# Designing a minibinder for a staphylococcal GNAT acetyltransferase

A loop phenylalanine flanked by two aspartates is the most distinctive residue of this site on the target, a GNAT family N-acetyltransferase from Staphylococcus. It puts an oily ring right beside negative charge.

Target: MAIRKANSKELEEINRMVPDVFKSSITVDFDLSEASMRAMSKQLLQEGASYFIYSEDEVIQGFVLVDKKVDALEQKEYGFIYELYVLEAYRNQGIAEALIHFVNDYYKRHNVSEVRLNVYASNCAKNLYEKLGFRERNITMSIDI

Starting binder, 94 residues: GPMISDAEYSRLYKDILAQFQRLLAALDSGEFAKAIKDRGSAEFKRLVAEAKRTARRLLREIEALVAAGTKSRELREKGQFLSNLIAALLAAMT

Backbone model:
């Protein structure tokens, strides 16, 4: 039950799953091709992001894509979660929580005191993040007129 | 700003999306993969600068579309999602 950085074989396996990650983030069809979804994740890796995996019995059950970023205004580093995904068969078993706790500890050990992510208000994952201690930073609001 | 029709919003969204997908394809191309092997080269620096310029333009365009708004919640969600993706790519390259 170890969370660790993905190796090259695991990166290839994760890349095949990237379209499912994108589909889990929004409920509407945004017409982005699977090739583009994979290219986006590959570009983030090339710019320094890392995948960490939750694996058991040599099966990837979940993963997270993270990077260290700099807040220009506050002049401080923060961790950012680009992707968080738990394979459907393994959901509701605390894996997402374990991945988030790992990321928090990982960045704390690297002297980074904040982790951020983006989530849509309509995504039920927001409730999980709030239970784990995430607080809203920016909110986009709209009114129909 | 004034709301635009669902049809006009959808048309502009699809145009921006297509351009973003072409940008991602360029970054995933053999030309870029070859160039990234020498990050100090003029060719790599030119390709990255061009990609950043394109990403910045697309971000401005999608942000303007999102700000204009439309009646369809589904279309508004699409626009915001694409805006976030373009911003994430640009931030990663910067």
């Amino acid at each position: 039950m170890a969370i660790r950085k993905a190796n090259s074989k695991e990166l290839e396996e994760i890349n095949r799953m990237v379209p499912d990650v994108f589909k889990s983030s929004i409920t509407v069809d945004f017409d982005l091709s699977e090739a583009s979804m994979r290219a986006m994740s590959k570009q983030l890796l090339q710019e320094g992001a890392s995948y960490f995996i939750y694996s058991e019995d040599e099966v990837i059950q979940g993963f997270v894509l993270v990077d260290k970023k700099v807040d220009a205004l506050e002049q401080k580093e923060y961790g950012f979660i680009y992707e968080l995904y738990v394979l459907e068969a393994y959901r509701n078993q605390g894996i997402a929580e374990a991945l988030i706790h790992f990321v928090n500890d990982y960045y704390k050990r690297h002297n980074v005191s904040e982790v951020r992510l983006n989530v849509y208000a309509s995504n039920c994952a927001k409730n999980l993040y709030e239970k784990l201690g995430f607080r809203e930073r920016n909110i986009t609001m709209s009114i129909d007129i | 700003g004034p709301m635009i029709s669902d049809a006009e919003y959808s048309r502009l969204y699809k145009d921006i999306l297509a351009q973003f997908q072409r940008l991602l394809a360029a970054l995933d191309s053999g030309e870029f993969a070859k160039a990234i092997k020498d990050r100090g080269s003029a060719e790599f620096k030119r390709l990255v600068a061009e990609a950043k310029r394109t990403a910045r333009r697309l971000l401005r365009e999608i942000e303007a579309l999102v700000a204009a708004g439309t009646k369809s919640r589904e279309l508004r969600e699409k626009g915001q999602f694409l805006s976030n993706l373009i911003a994430a790519l640009l931030a990663a390259m910067t």

That residue is target Phe30. Binder helices 1 and 4 cover its loop and the target helix running through Ser36, Met40 and Glu47. All structures and binding changes here are computed, not measured. Each step alters the parent, meaning the best design so far.

## Step 1: Phe81Asn/Leu89Tyr

Phe81Asn/Leu89Tyr is predicted to impair binding. Binder Phe81 lies against target Phe22, Ile26, Phe30 and Tyr120, whereas asparagine reaches Val28 and the Asp29 backbone, and the binder shifts. Binder Tyr89 adds a hydrogen bond to target Gln43, which may not repay the lost hydrophobic contact.

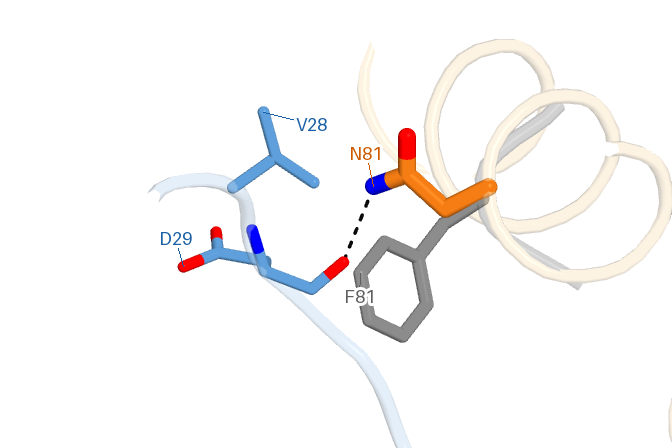
Phe81Asn near target Val28 and Asp29, with the old binder overlaid on the new pose (old side chain gray, new orange, target blue). Throughout, dashed lines are the polar contacts of just the one model drawn; the text counts only contacts that most of the models share.

## Step 2: Tyr13Thr/Asp28Val

Tyr13Thr/Asp28Val is expected to be strongly detrimental to binding. On binder helix 1, threonine loses tyrosine's hydrogen bond to the target Phe30 backbone. Binder Val28 still meets target Ala39 and adds Lys42, but offers that lysine no complementary charge. Either change could be responsible.

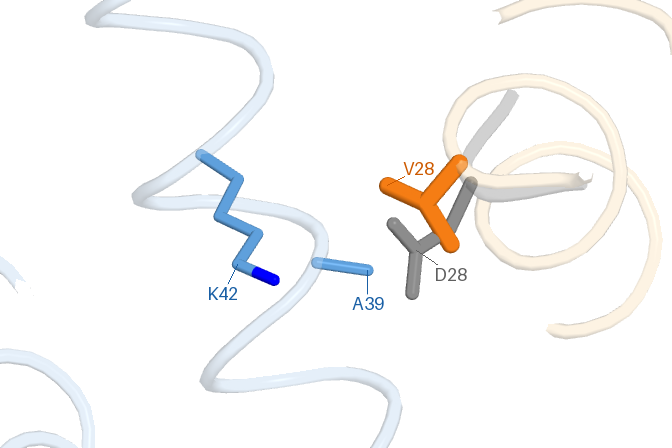
Asp28Val beside target Ala39 and Lys42.

## Step 3: Arg39Leu/Met93Ile

For the binder carrying Arg39Leu/Met93Ile, predicted association is heavily disfavored. Binder Arg39 reaches from a loop to hydrogen-bond with the target Gln46 backbone, which a leucine side chain cannot do. That loss plausibly outweighs binder Ile93 settling against target Glu47.

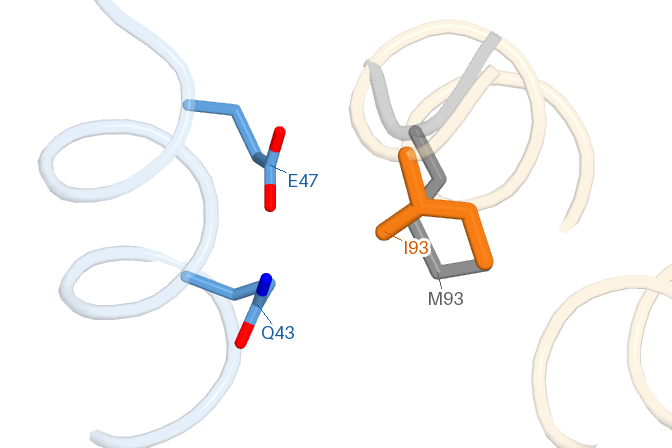
Met93Ile beside target Gln43 and Glu47.

## Step 4: Phe20Trp/Gln21Met

With Phe20Trp/Gln21Met, the modelled binder appears to bind much less tightly. Either ring at binder position 20 only grazes the target. Binder Met21 still rests on target Leu32 and Ser36 but lacks glutamine's hydrogen bonds to the Ser33 side chain and backbone, the likelier cost.

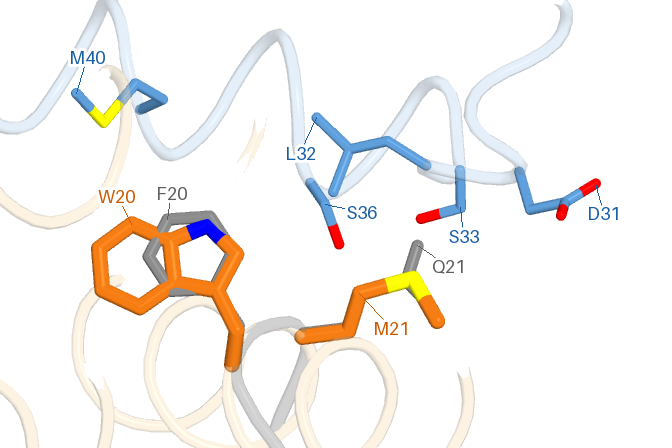
Phe20Trp/Gln21Met with target Leu32, Ser33, Ser36 and Met40.

## Step 5: Leu24Asp/Leu89Ser

In this model, Leu24Asp/Leu89Ser appears to leave the binder far worse at binding. The parent's leucines together cover target Ser36, Ala39, Met40 and Gln43. The variant cannot be placed reliably, perhaps because polar side chains suit the oily surface around Met40 poorly.

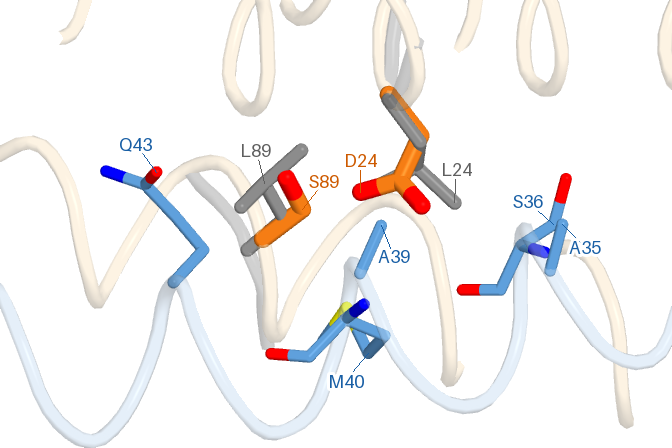
Leu24Asp/Leu89Ser overlaid on the parent's pose, near target Ser36, Ala39, Met40 and Gln43.

## Step 6: Phe32Tyr/Ala33Gln

Phe32Tyr/Ala33Gln is predicted to improve binding. On binder helix 2, Gln33 hydrogen-bonds to target Gln46 where alanine had no lasting contact, while binder Tyr32 stays peripheral. Binder Arg39 also gains a salt bridge to target Glu47. These polar links may explain the gain, and both changes carry forward.

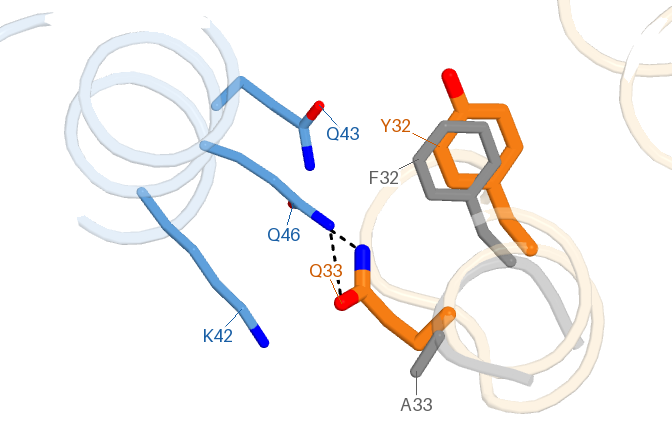
Phe32Tyr/Ala33Gln with target Lys42, Gln43 and Gln46.

## Step 7: Ala88Thr/Ala91Gly

Relative to the parent, Ala88Thr/Ala91Gly is expected to be beneficial for binding. On binder helix 4, Thr88 fits against target Met40 and Tyr82, which alanine only brushed. Binder Gly91 makes no regular contact, so threonine filling a gap seems the simpler explanation. This becomes the parent.

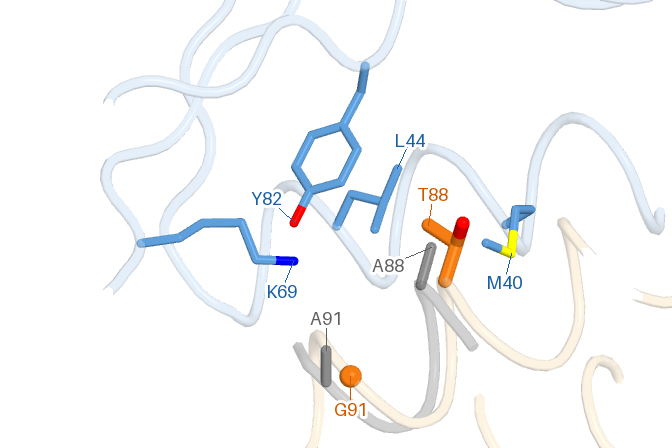
Ala88Thr/Ala91Gly with target Met40, Leu44, Lys69 and Tyr82.

## Step 8: Phe81Lys/Ala92Arg

With Phe81Lys/Ala92Arg, computed association is disfavored relative to the parent. Binder Arg92 gains a salt bridge to target Asp67, and binder Lys81 keeps the ring's contacts with target Ile26, Phe30 and Tyr120. Placing a charge among those hydrophobic residues may be costly, as may the loss of nearby hydrogen bonds to the target loop.

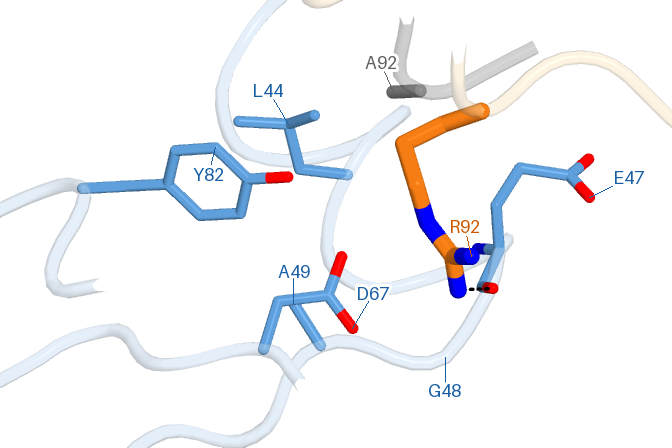
Ala92Arg with target Leu44, Glu47 and Asp67.

## Step 9: Gln21His/Gln33Asn

With Gln21His/Gln33Asn, the binder is predicted to hold the target less tightly. Binder His21 retains only target Leu32, giving up the Ser33 hydrogen bonds. The shorter binder Asn33 bonds to target Lys42 instead of Gln46. Polarity alone seems insufficient without suitable reach and geometry.

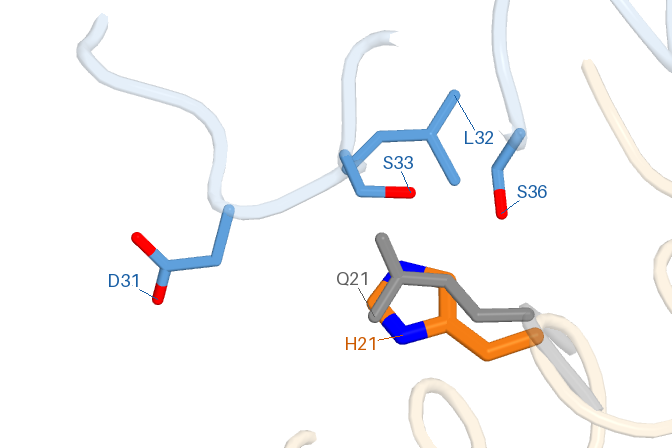
Gln21His with target Leu32, Ser33 and Ser36.

## Step 10: Val48Ser/Phe81Ile

In this model, Val48Ser/Phe81Ile appears to make a better binder. Binder Ile81 keeps target Ile26, Phe30 and Tyr120 and adds Val28, though its backbone no longer bonds to Tyr120. Binder position 48 lies off the interface, so isoleucine's branched shape is the more plausible cause. Both changes are kept.

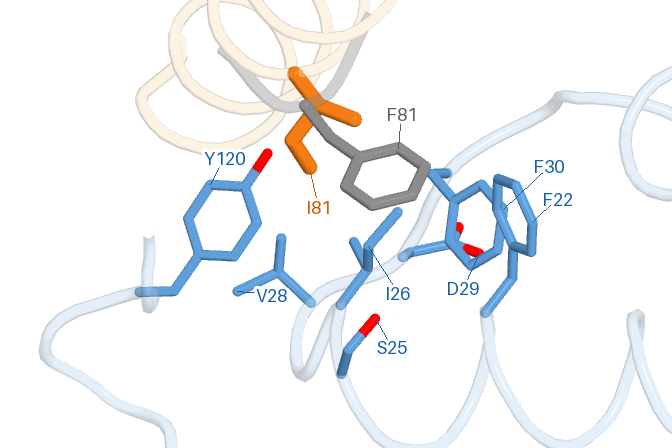
Phe81Ile among target Ile26, Val28, Phe30 and Tyr120.

## Step 11: Leu24Ala/Leu89Tyr

Leu24Ala/Leu89Tyr is predicted to weaken binding. Binder Ala24 reaches target Ser36 but no longer Ala39 or Met40. Binder Tyr89 trades target Gln43 for Met40, which binder Thr88 lets go. Thinner packing over this target helix could explain the decline.

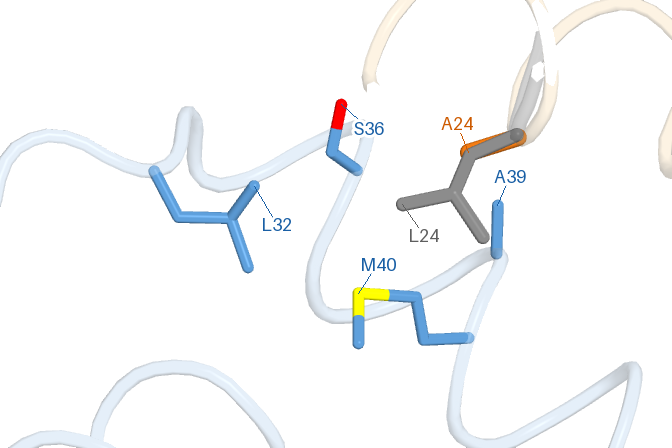
Leu24Ala with target Ser36, Ala39 and Met40.

## Step 12: Tyr32Leu/Ile81Trp

Tyr32Leu/Ile81Trp is expected to be detrimental to binding. Binder Leu32 gives up only glancing contacts. Binder Trp81 adds target Phe22 and Leu32 but drops Val28, while binder Tyr13 loses target Asp31. The bulky ring may displace its neighbors.

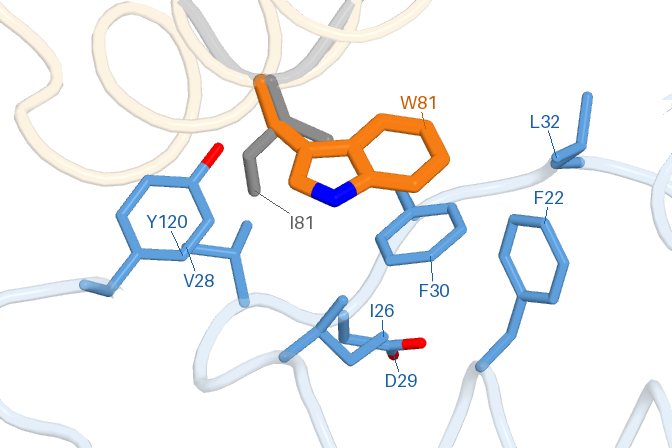
Ile81Trp among target Phe22, Ile26, Phe30, Leu32 and Tyr120.

## Step 13: Asp28Gln/Ala92Asp

For the Asp28Gln/Ala92Asp binder, modelled association is less favorable than the parent's. Binder Gln28 exchanges a salt bridge with target Lys42 for a hydrogen bond to Gln46. Binder Asp92 brings negative charge close to target Asp67. Both changes plausibly worsen the electrostatics.

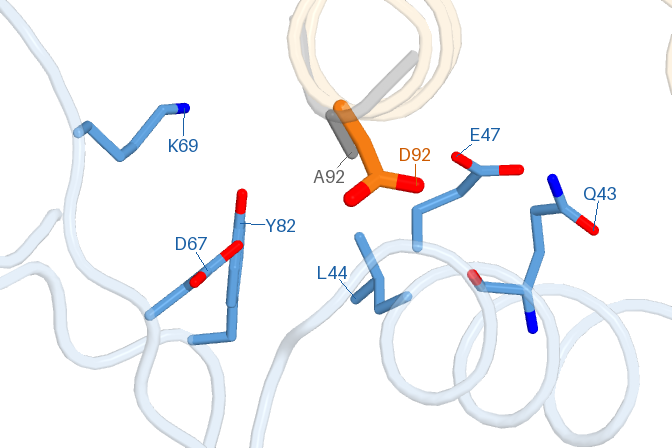
Ala92Asp with target Leu44, Glu47 and Asp67.

## Step 14: Ile81Met/Ala92Met

With Ile81Met/Ala92Met, binding is predicted to be much looser. Binder Met81 keeps target Ile26 and Phe30 but loses Val28 and Tyr120, and binder Asn84 loses its hydrogen bond to that tyrosine. Binder Met92 meets target Gln43 and Leu44 in place of Glu47. Either methionine may contribute.

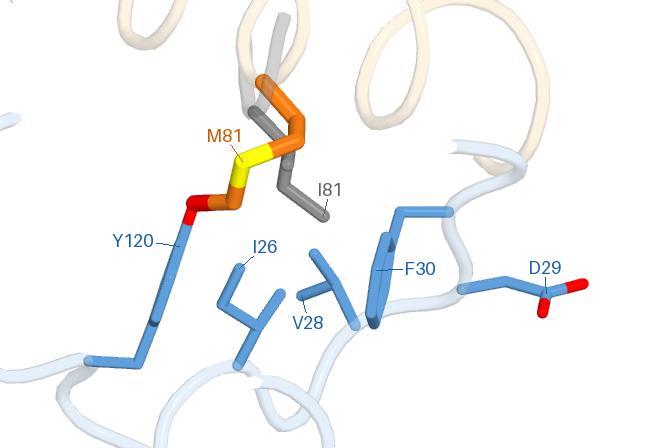
Ile81Met with target Ile26, Val28, Phe30 and Tyr120.

## Step 15: Tyr13Leu/Gln21Glu

In this model, Tyr13Leu/Gln21Glu appears to leave binding no better or worse. Binder Leu13 loses target Asp31, while binder Glu21 preserves the hydrogen bonds to target Ser33 and adds one to Ser36. The effects may cancel or both be small. The parent stays.

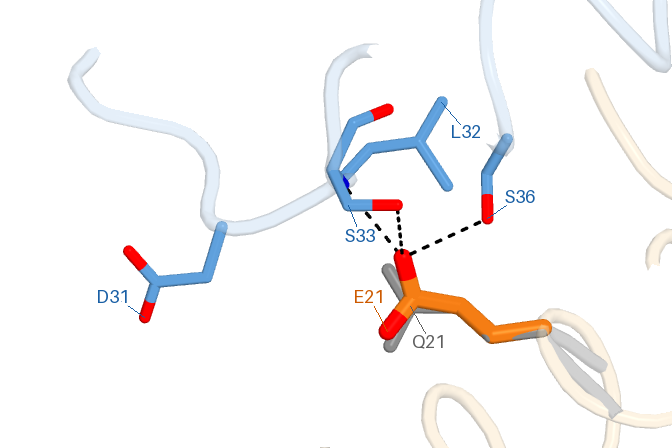
Gln21Glu with target Leu32, Ser33 and Ser36.

## Step 16: Tyr13Leu/Arg73Pro

Tyr13Leu/Arg73Pro is predicted to make no real difference to binding. Proline removes only a faint contact with target Asp144. Binder Leu13 again gives up target Asp31, while binder Leu17 and Gln21 pick up contacts nearby, suggesting that the tyrosine is replaceable.

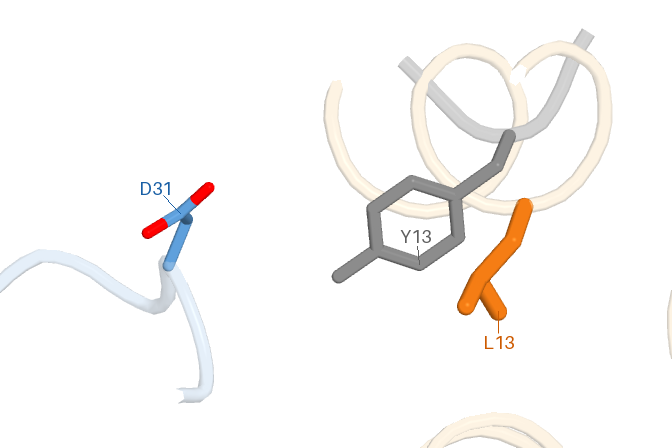
Tyr13Leu beside target Asp31.

## Step 17: Leu27Phe/Leu89Ile

Leu27Phe/Leu89Ile is expected to be neutral for binding. Both binder positions stay against target Gln43, and isoleucine adds Met40, while binder Leu24 and Asp28 lose target Ala39. These hydrophobic swaps seem to redistribute the packing, and the parent is retained.

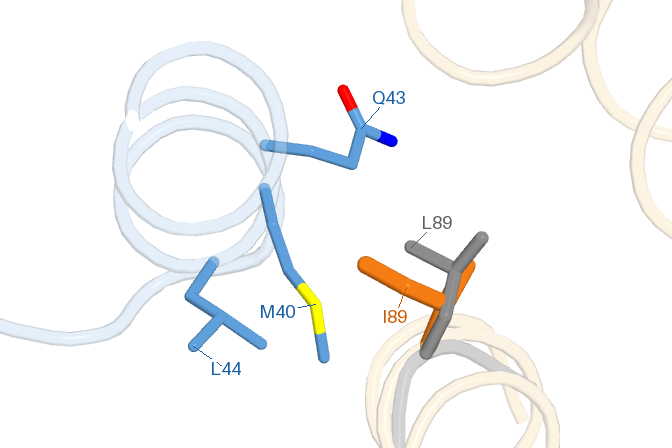
Leu89Ile with target Met40, Gln43 and Leu44.

## Phe32Tyr/Ala33Gln/Val48Ser/Phe81Ile/Ala88Thr/Ala91Gly

The best design overall combines steps 6, 7 and 10 and is predicted to bind far better than the start.

Final binder: GPMISDAEYSRLYKDILAQFQRLLAALDSGEYQKAIKDRGSAEFKRLSAEAKRTARRLLREIEALVAAGTKSRELREKGQILSNLIATLLGAMT

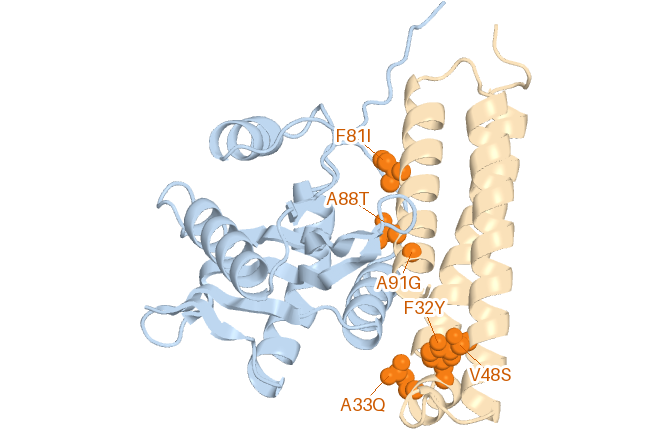
The final complex, with the target pale blue, the binder pale orange and side chains that differ from the start as orange spheres.

## What this target wants

Every step pairs two changes, so preferences at single positions are inferences. The predictions favor a hydrophobic center: isoleucine at binder position 81 against target Ile26, Val28, Phe30 and Tyr120, with binder Leu24, Thr88 and leucine or isoleucine at 89 covering the target helix around Met40 and Gln43.

Around that center, they favor well-placed polar partners: glutamine or glutamate at binder position 21 for target Ser33, binder Asp28 for target Lys42, and binder Gln33 and Arg39 for target Gln46 and Glu47. Binder positions 13, 27 and 73 tolerate some variation.

On the binder, the predictions argue against shrinking or charging Leu24, putting tyrosine or serine at 89, or replacing Ala92 with something larger or charged. At 81, variants with polar, charged, flexible or very bulky side chains all fare worse, pointing to a compact, branched hydrophobic residue as the partner for target Phe30.